# Nanobody substitutions against microsporidian pseudouridine synthase B

Target, pseudouridine synthase B from Microsporidia: MKSLFNKVEISSSCCLGKKDKRDINKQLGYEVLEKNETYMVHRCKNKASLISLGGSAILFCLNRKYFPTIRYLEGHGGGFYEVFLDEGALEPLCRGADVMIPGVLKYKDLIKKGFEAGDTIVVRIIGKSIVAVGEAIVGLKDMEASSRGVGIEVYHRVGDGLYTERQL

Starting nanobody, numbered sequentially rather than by an antibody scheme: QVQLQESGGGLVQAGGSLRLSCAASGFTSDDYSMGWYRQAPGKEREFVAWIGTFGNTYYADSVKGRFTISRDNAKNTVYLQMNSLKPEDTAVYYCARAERSGDKINFYWGQGTQVTVSS

Modelled complex:
């Protein structure tokens, strides 16, 4: 299976402007990008963009939508919807699989907030770490009405180039 | 304004092949994923195949190795090549599309096309 960040190949970089910083925080719904910090924007060959602080990627951008990296989430709590999977999901996820609706629903009672289609989803293995970041294709209510299919499209996962590259 | 139109369904003998098409019109985004579901009489709509925004493909176990999903971005069309058809593949096949609109993803369904596999 293909993975968006199988490796990270940067074609150009520049400083992130103050207006862009405000627009990104507004889209994310809270202040991920701090006023007094200097961030870099990196354009990748796969048409994604990365935002970094001190060489560490904290956000990635797909089609003008920003998502947190797993590394950022390891150091920062809250703000994003979470779903929970058992350990059996780890190998398929690392090989490039998306999250199917039955997998999300198996542990739906652990989900603290319901989400809608288009919401950023953090995928956690029960009792362990965050393993993936993606986007809900189907809202949680609609998943409960539908028995099968892709629920979450995964963009970034542990073991991909974005995760393994600690410094850009 | 937006529309998904399936075509290519019909009657075919077991072991035969069909190619379904789903043409998308009125959509303005390249940021989408699409696929196919099917519903046999008296059964729930079930997942068949999906092609993600970045080209990854997913198949129900019942169709793996026999069905192939593909996409032509220039024509805004997704195809389902169905080989080695069996009577249990008989169903109405629905195209589905998930597309970003701003900060949201909207999920759209086509009207469906009948596939009938005779023994």
């Amino acid at each position: 299976m293909k993975s968006l960040f199988n490796k990270v190949e940067i074609s150009s970089s520049c400083c992130l402007g103050k207006k862009d910083k405000r627009d990104i925080n507004k889209q994310l719904g809270y202040e991920v990008l701090e006023k007094n910090e200097t961030y870099m924007v990196h354009r990748c060959k796969n048409k994604a963009s990365l935002i970094s602080l001190g060489g560490s990627a904290i956000l990635f951008c797909l089609n003008r939508k920003y998502f947190p990296t797993i590394r950022y989430l390891e150091g920062h709590g809250g703000g994003f919807y979470e779903v929970f999977l058992d350990e059996g999901a780890l190998e398929p996820l690392c090989r490039g699989a998306d999250v199917m609706i039955p997998g999300v629903l198996k542990y739906k009672d652990l989900i603290k907030k319901g989400f809608e289609a288009g919401d950023t989803i953090v995928v956690r293995i029960i009792g362990k770490s965050i393993v993936a970041v993606g986007e809900a294709i189907v809202g949680l209510k609609d998943m409960e009405a539908s028995s099968r299919g892709v629920g979450i499209e995964v963009y970034h996962r542990v073991g991909d180039g974005l995760y393994t590259e600690r410094q850009l | 304004q937006v529309q998904l139109q399936e075509s290519g369904g019909g009657l075919v003998q077991a072991g035969g092949s069909l190619r379904l098409s789903c043409a998308a019109s009125g959509f303005t985004s390249d940021d989408y994923s699409m696929g196919w579901y099917r519903q046999a009489p008296g059964k729930e709509r079930e997942f068949v195949a999906w092609i993600g925004t970045f080209g990854n493909t997913y198949y129900a176990d019942s169709v793996k190795g026999r069905f192939t999903i593909s996409r032509d971005n220039a024509k805004n069309t997704v195809y389902l090549q169905m080989n080695s058809l069996k009577p249990e593949d008989t169903a109405v096949y629905y195209c589905a599309r998930a597309e970003r609109s701003g900060d949201k993803i909207n999920f759209y369904w086509g009207q469906g096309t009948q596939v009938t596999v005779s023994s």

All structures and binding effects here are computed, not measured.

## The CDR2 and CDR3 contacts

Problem: Is the p.Thr53Ser/p.Ile105Ser variant predicted to be a poorer binder than the starting nanobody, the first incumbent?

Solution: Yes, a poorer one. In the incumbent, Thr53 of CDR2 hydrogen-bonds to target Glu153, while Ile105 of CDR3 rests against target Ala117, Gly118 and Glu135. Both serines remove nonpolar surface, but the variant cannot be placed reliably, and neither substitution can be blamed alone.

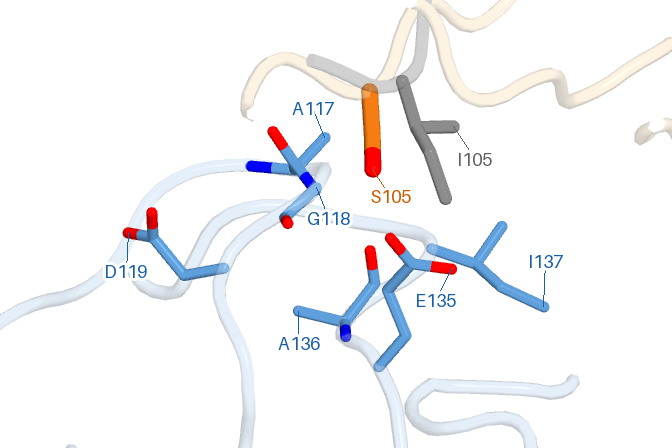
The p.Ile105Ser substitution, overlaid on the incumbent's pose near target Ala117, Gly118 and Glu135, with the old side chain gray, the new orange and target residues blue. Here and below, any dashes link polar atoms that lie close in one sampled model; a bond that most other predictions lack is treated as absent in the text.

Problem: Is predicted binding preserved, improved or reduced following p.Phe54Tyr/p.Tyr58Phe?

Solution: Reduced. In CDR2, Phe54 nestles among target Leu4, Leu62 and Tyr155, and Tyr58 hydrogen-bonds to target Asp98. No dependable complex emerges; adding a hydroxyl to a greasy patch, removing one from a polar site, or both could be responsible.

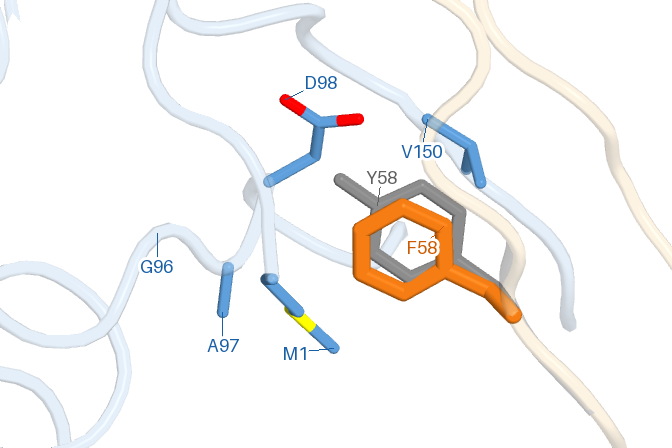
The p.Tyr58Phe substitution, overlaid on the incumbent's pose near target Asp98 and Val150.

Problem: Assess whether p.Arg100Glu is likely to gain or lose affinity.

Solution: A loss is predicted. Arg100 of CDR3 forms a salt bridge with target Glu135, despite lying near the target's positive Lys65. The variant's placement is uncertain, but reversing the charge plausibly turns that bridge into repulsion.

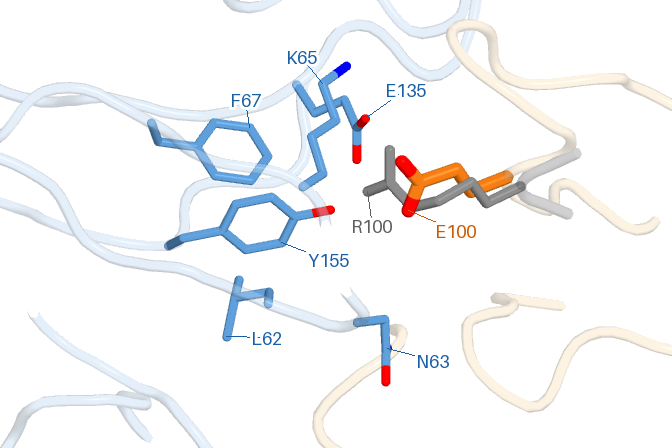
The p.Arg100Glu substitution, overlaid on the incumbent's pose near target Lys65 and Glu135.

## Around target Asn63 and Glu153

Problem: Is p.Asp31Phe/p.Ile105Thr modelled as a poorer binder than the incumbent?

Solution: No, about equivalent, and the incumbent stays. In CDR1, Phe31 trades aspartate's hydrogen bond to target Asn63 for packing against target Leu62 and Asn63. Binder Thr105 gives up isoleucine's packing and backbone bond to target Ala117, but hydrogen-bonds to target Glu135. Gains and losses may cancel.

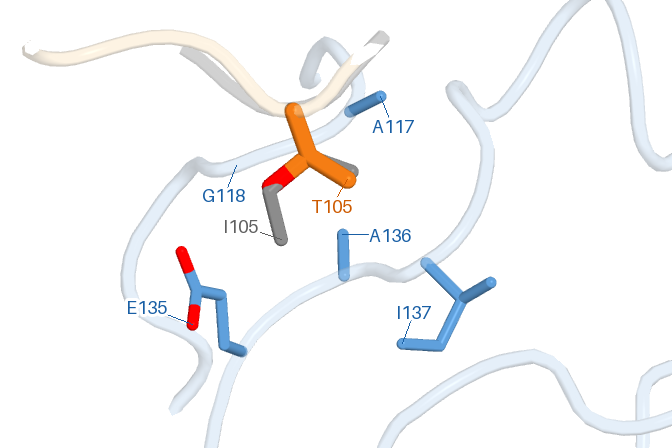
The p.Ile105Thr substitution beside target Ala117 and Glu135.

Problem: Does p.Asp31Lys preserve, improve or reduce computed binding?

Solution: It reduces it. Binder Asp31 hydrogen-bonds to target Asn63, and a long, positive lysine may fit there poorly, though no trustworthy structure shows how.

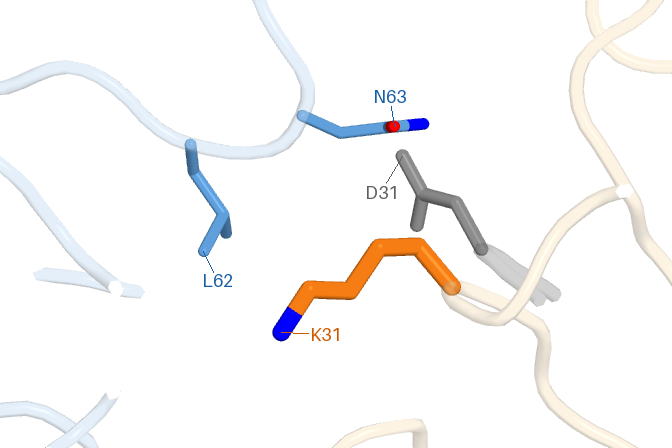
The p.Asp31Lys substitution beside target Leu62 and Asn63.

Problem: Assess whether p.Thr53Ile is expected to gain or lose affinity.

Solution: It is expected to lose affinity. Isoleucine lacks the hydroxyl that binder Thr53 offers target Glu153. The new arrangement is unresolved, but hydrocarbon is probably a poor neighbour for that carboxylate.

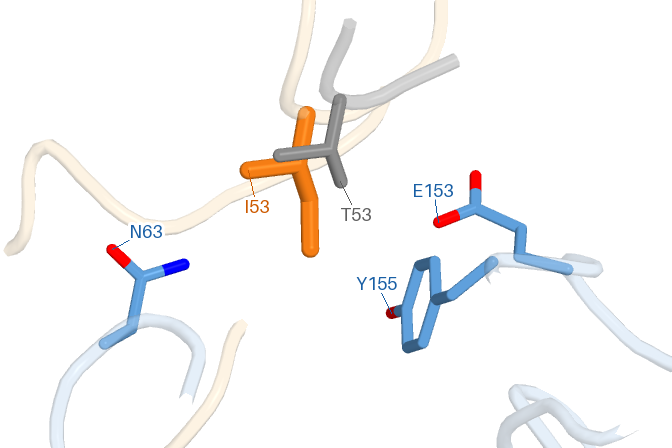
The p.Thr53Ile substitution near target Glu153 and Tyr155.

Problem: Is p.Thr53Lys predicted to bind more poorly than the incumbent?

Solution: No, about equally, so it is not adopted. Binder Lys53 leaves target Glu153 for a salt bridge with target Glu135 and a hydrogen bond to target Tyr155. Binder Ser33 takes over bonding to Glu153, so new polar contacts apparently make up for the old.

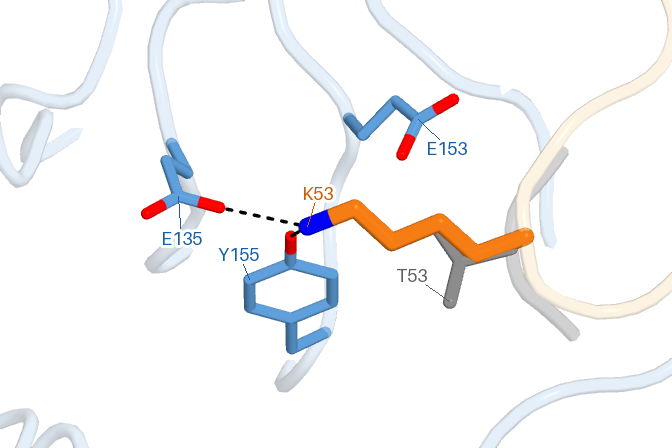
The p.Thr53Lys substitution among target Glu135, Glu153 and Tyr155.

Problem: Is modelled binding preserved, improved or reduced following p.Asp31Phe/p.Phe107Leu?

Solution: Improved, and this variant becomes the incumbent. Binder Phe31 lies against target Asn63 without the former hydrogen bond. In CDR3, Phe107 touches target Ile137, whereas Leu107 has no consistent partner. These contacts do not explain the gain, and the credit belongs to the pair.

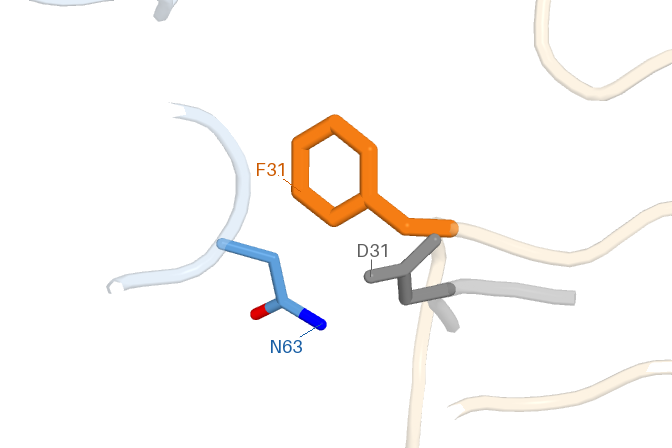
The p.Asp31Phe substitution beside target Asn63.

## The target loops around Gly96 and Ala117

Problem: Assess whether p.Asn56Leu/p.Ile105Asn is likely to gain or lose affinity.

Solution: A large loss is predicted. In the incumbent, Asn56 of CDR2 touches target Met1 and hydrogen-bonds to the backbone of target Lys2 and Gly96. Leucine's side chain cannot make such bonds, while asparagine makes the binder's packing residue at 105 polar. Without a reliable complex, either remains suspect.

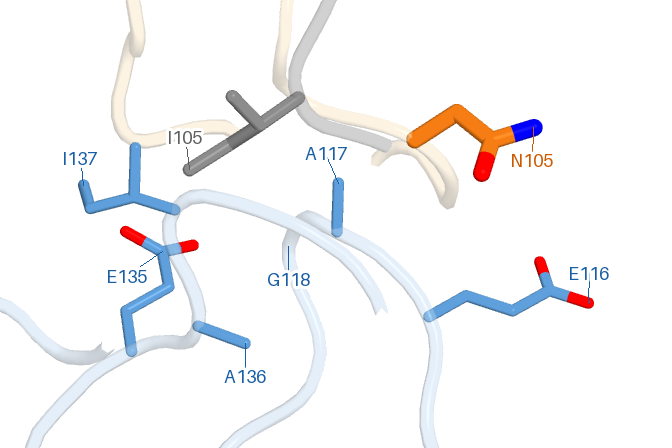
The p.Ile105Asn substitution near target Ala117, Gly118 and Glu135.

Problem: Is p.Asn56Lys computed to be a poorer binder than the incumbent?

Solution: Yes, poorer. Binder Lys56 only grazes target Gly96 and Ala97, and asparagine's hydrogen bonds to the target backbone disappear. A short amide seems better matched to this site than a long amine.

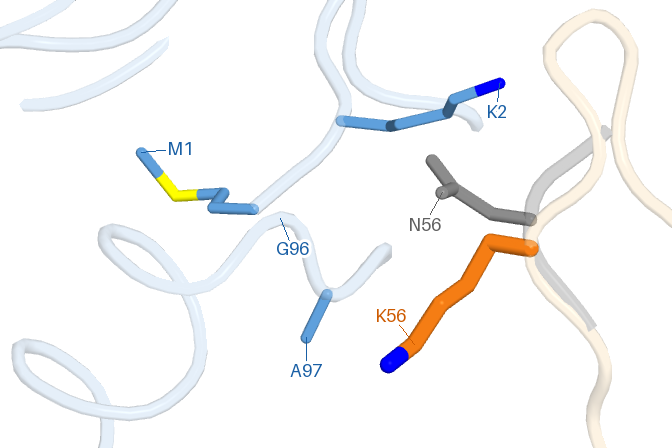
The p.Asn56Lys substitution near target Lys2, Gly96 and Ala97.

Problem: Is predicted binding preserved, improved or reduced following p.Tyr58Glu/p.Asp103Gly?

Solution: Preserved, and the incumbent stays. Binder Glu58 keeps tyrosine's bond to the backbone of target Asp98 but brings a like charge close to it. Binder Asn56 gains a bond to Asp98 while losing target Met1 and Lys2, and binder Ser33 bonds to target Glu153. CDR3 position 103 makes only glancing contact either way. The changes may offset one another.

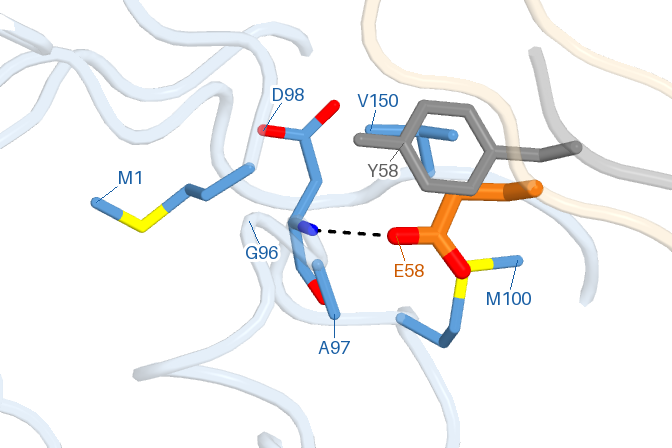
The p.Tyr58Glu substitution beside target Ala97, Asp98 and Met100.

Problem: Assess whether p.Asn56Ile is expected to gain or lose affinity.

Solution: A steep loss is expected. No credible binding arrangement is found, but isoleucine cannot reproduce the amide's bonds to target Lys2 and Gly96. Together with the lysine result, this suggests that binder Asn56 matters for its hydrogen bonding.

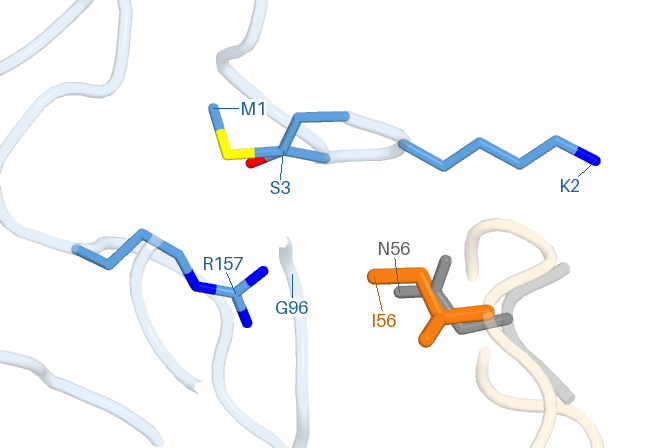
The p.Asn56Ile substitution near target Met1, Lys2 and Gly96.

## CDR3 and its surroundings

Problem: Is p.Ala98Leu predicted to be a poorer binder than the incumbent?

Solution: Yes, far poorer. Binder Ala98, at the base of CDR3, just brushes target Ile137. Leucine may crowd the interface or distort the loop, though the variant's geometry is too uncertain to tell.

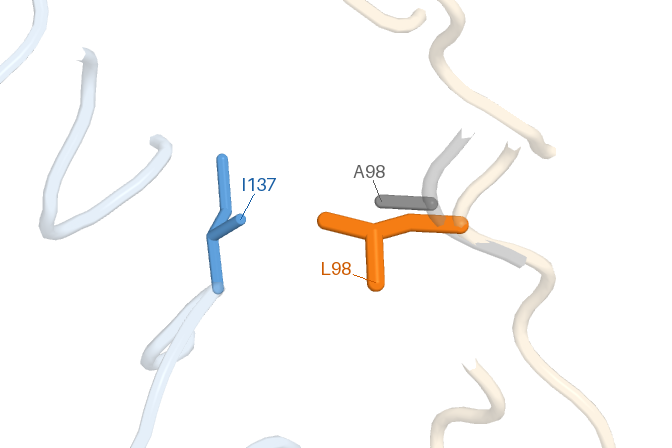
The p.Ala98Leu substitution beside target Ile137.

Problem: Does p.Ile105Trp preserve, improve or reduce modelled binding?

Solution: It greatly reduces it. Binder Ile105 fits against target Ala117, Gly118 and Glu135. The tryptophan variant finds no convincing position, perhaps because its rigid double ring is too bulky there.

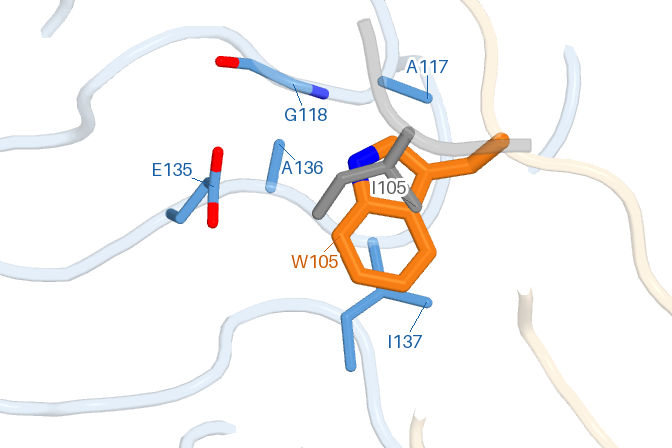
The p.Ile105Trp substitution near target Ala117, Gly118 and Glu135.

Problem: Assess whether p.Thr53Asn/p.Ile105Tyr is likely to gain or lose affinity.

Solution: It is predicted to lose affinity. Binder Asn53 keeps the bonds to target Glu153, and binder Tyr105 adds target Ile137 to isoleucine's contacts. Binder Arg100 also gains hydrogen bonds, but Phe31 and Phe54 lose target Asn63 and Leu62, respectively. Accommodating larger residues may cost packing elsewhere.

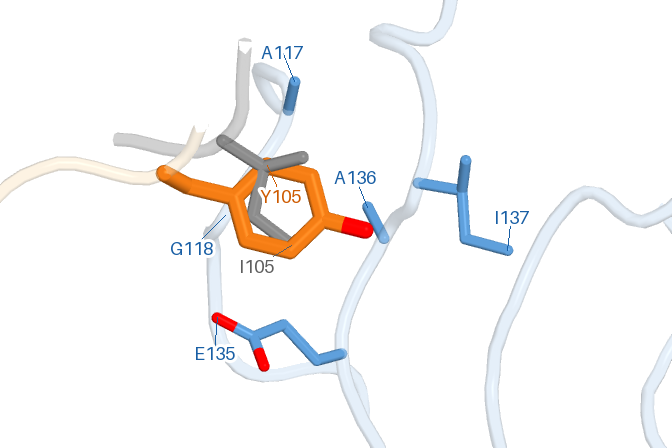
The p.Ile105Tyr substitution near target Ala117, Glu135 and Ile137.

Problem: Is p.Asp103Thr modelled as a poorer binder than the incumbent?

Solution: No, a better one, and it becomes the incumbent. Binder Asp103 merely skims target Lys65, Ala117 and Gly118, whereas Thr103 settles against Gln27 in a target helix. Binder Arg100 gains contact with target Asn63, although Phe54 loses target Leu62. A neutral, branched side chain may pack better at this edge.

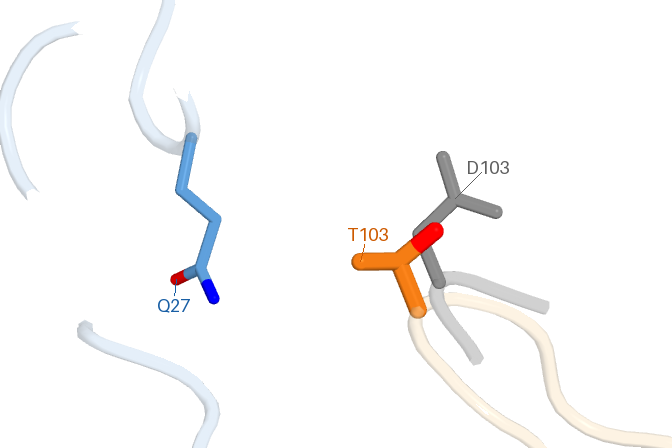
The p.Asp103Thr substitution beside target Gln27.

Problem: Is computed binding preserved, improved or reduced following p.Ile105Val?

Solution: Reduced. Binder Val105 still meets target Ala117, Gly118 and Glu135, and binder Ala98 gains packing against target Ile137, so the contacts offer no clear explanation. Being one carbon smaller, valine may fill the site less snugly.

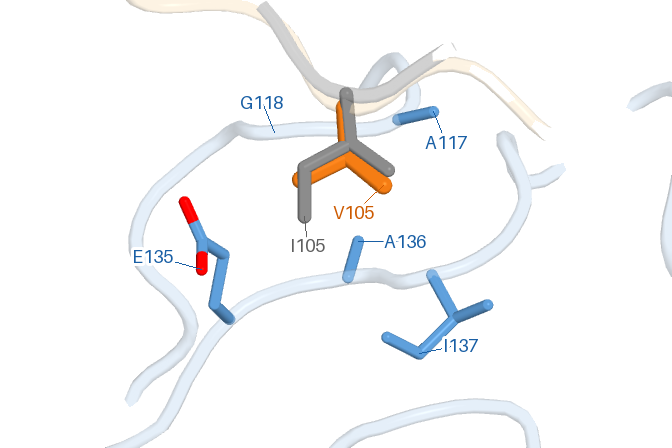
The p.Ile105Val substitution near target Ala117, Gly118 and Glu135.

## CDR2 at target Asp98

Problem: Assess whether p.Tyr58Asn is likely to gain or lose affinity.

Solution: A gain is predicted, and the substitution is kept. Binder Asn58 retains tyrosine's hydrogen bonds to the backbone and side chain of target Asp98 and its contact with target Val150, but not Met100. Binder Ser33, Phe47 and Phe54 pick up target Glu153, Val150 and Leu62, respectively. Binder Arg100 no longer sits close to target Lys65, while Asn56 loses its bond to target Lys2. The compact amide may let the whole nanobody seat better.

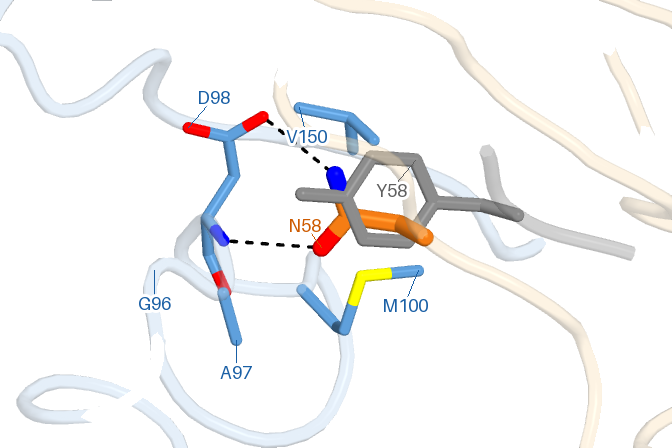
The p.Tyr58Asn substitution beside target Asp98 and Val150.

## The whole interface

The best design carries p.Asp31Phe/p.Tyr58Asn/p.Asp103Thr/p.Phe107Leu. Its interface is confidently modelled, and its predicted binding is far better than the starting nanobody's.

Final sequence: QVQLQESGGGLVQAGGSLRLSCAASGFTSDFYSMGWYRQAPGKEREFVAWIGTFGNTNYADSVKGRFTISRDNAKNTVYLQMNSLKPEDTAVYYCARAERSGTKINLYWGQGTQVTVSS

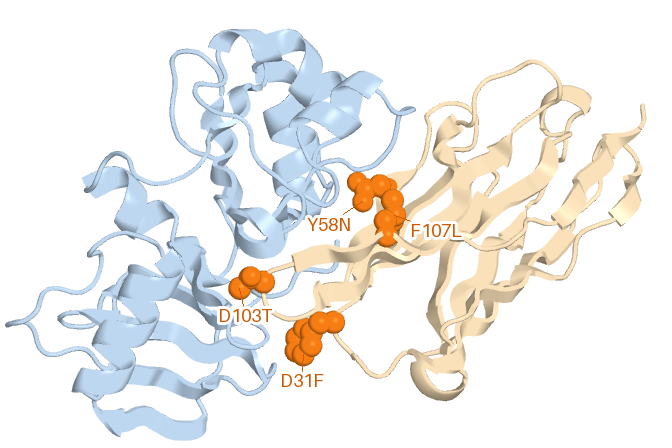
The final complex, with the target pale blue, the binder pale orange and side chains that differ from the start as orange spheres.

The predictions favor polar side chains where CDR2 meets the target's acids and backbone: asparagine at binder positions 56 and 58, facing target Gly96 and Asp98, and threonine at 53, facing target Glu153, with lysine tolerated there. Binder Phe54 covers a hydrophobic patch, while Tyr37, Phe47 and Trp50, never varied, supply aromatic packing around target Gly149 and Val150.

In CDR3, they favor a small alanine at 98, arginine at 100 to pair with target Glu135, threonine at 103 and isoleucine at 105. Binder Phe31 and Leu107 are supported only as a pair.

They disfavor isoleucine at binder positions 53 and 56, lysine at 31 and 56, glutamate at 100 and leucine at 98, as well as shrinking Ile105 to valine or enlarging it to tryptophan.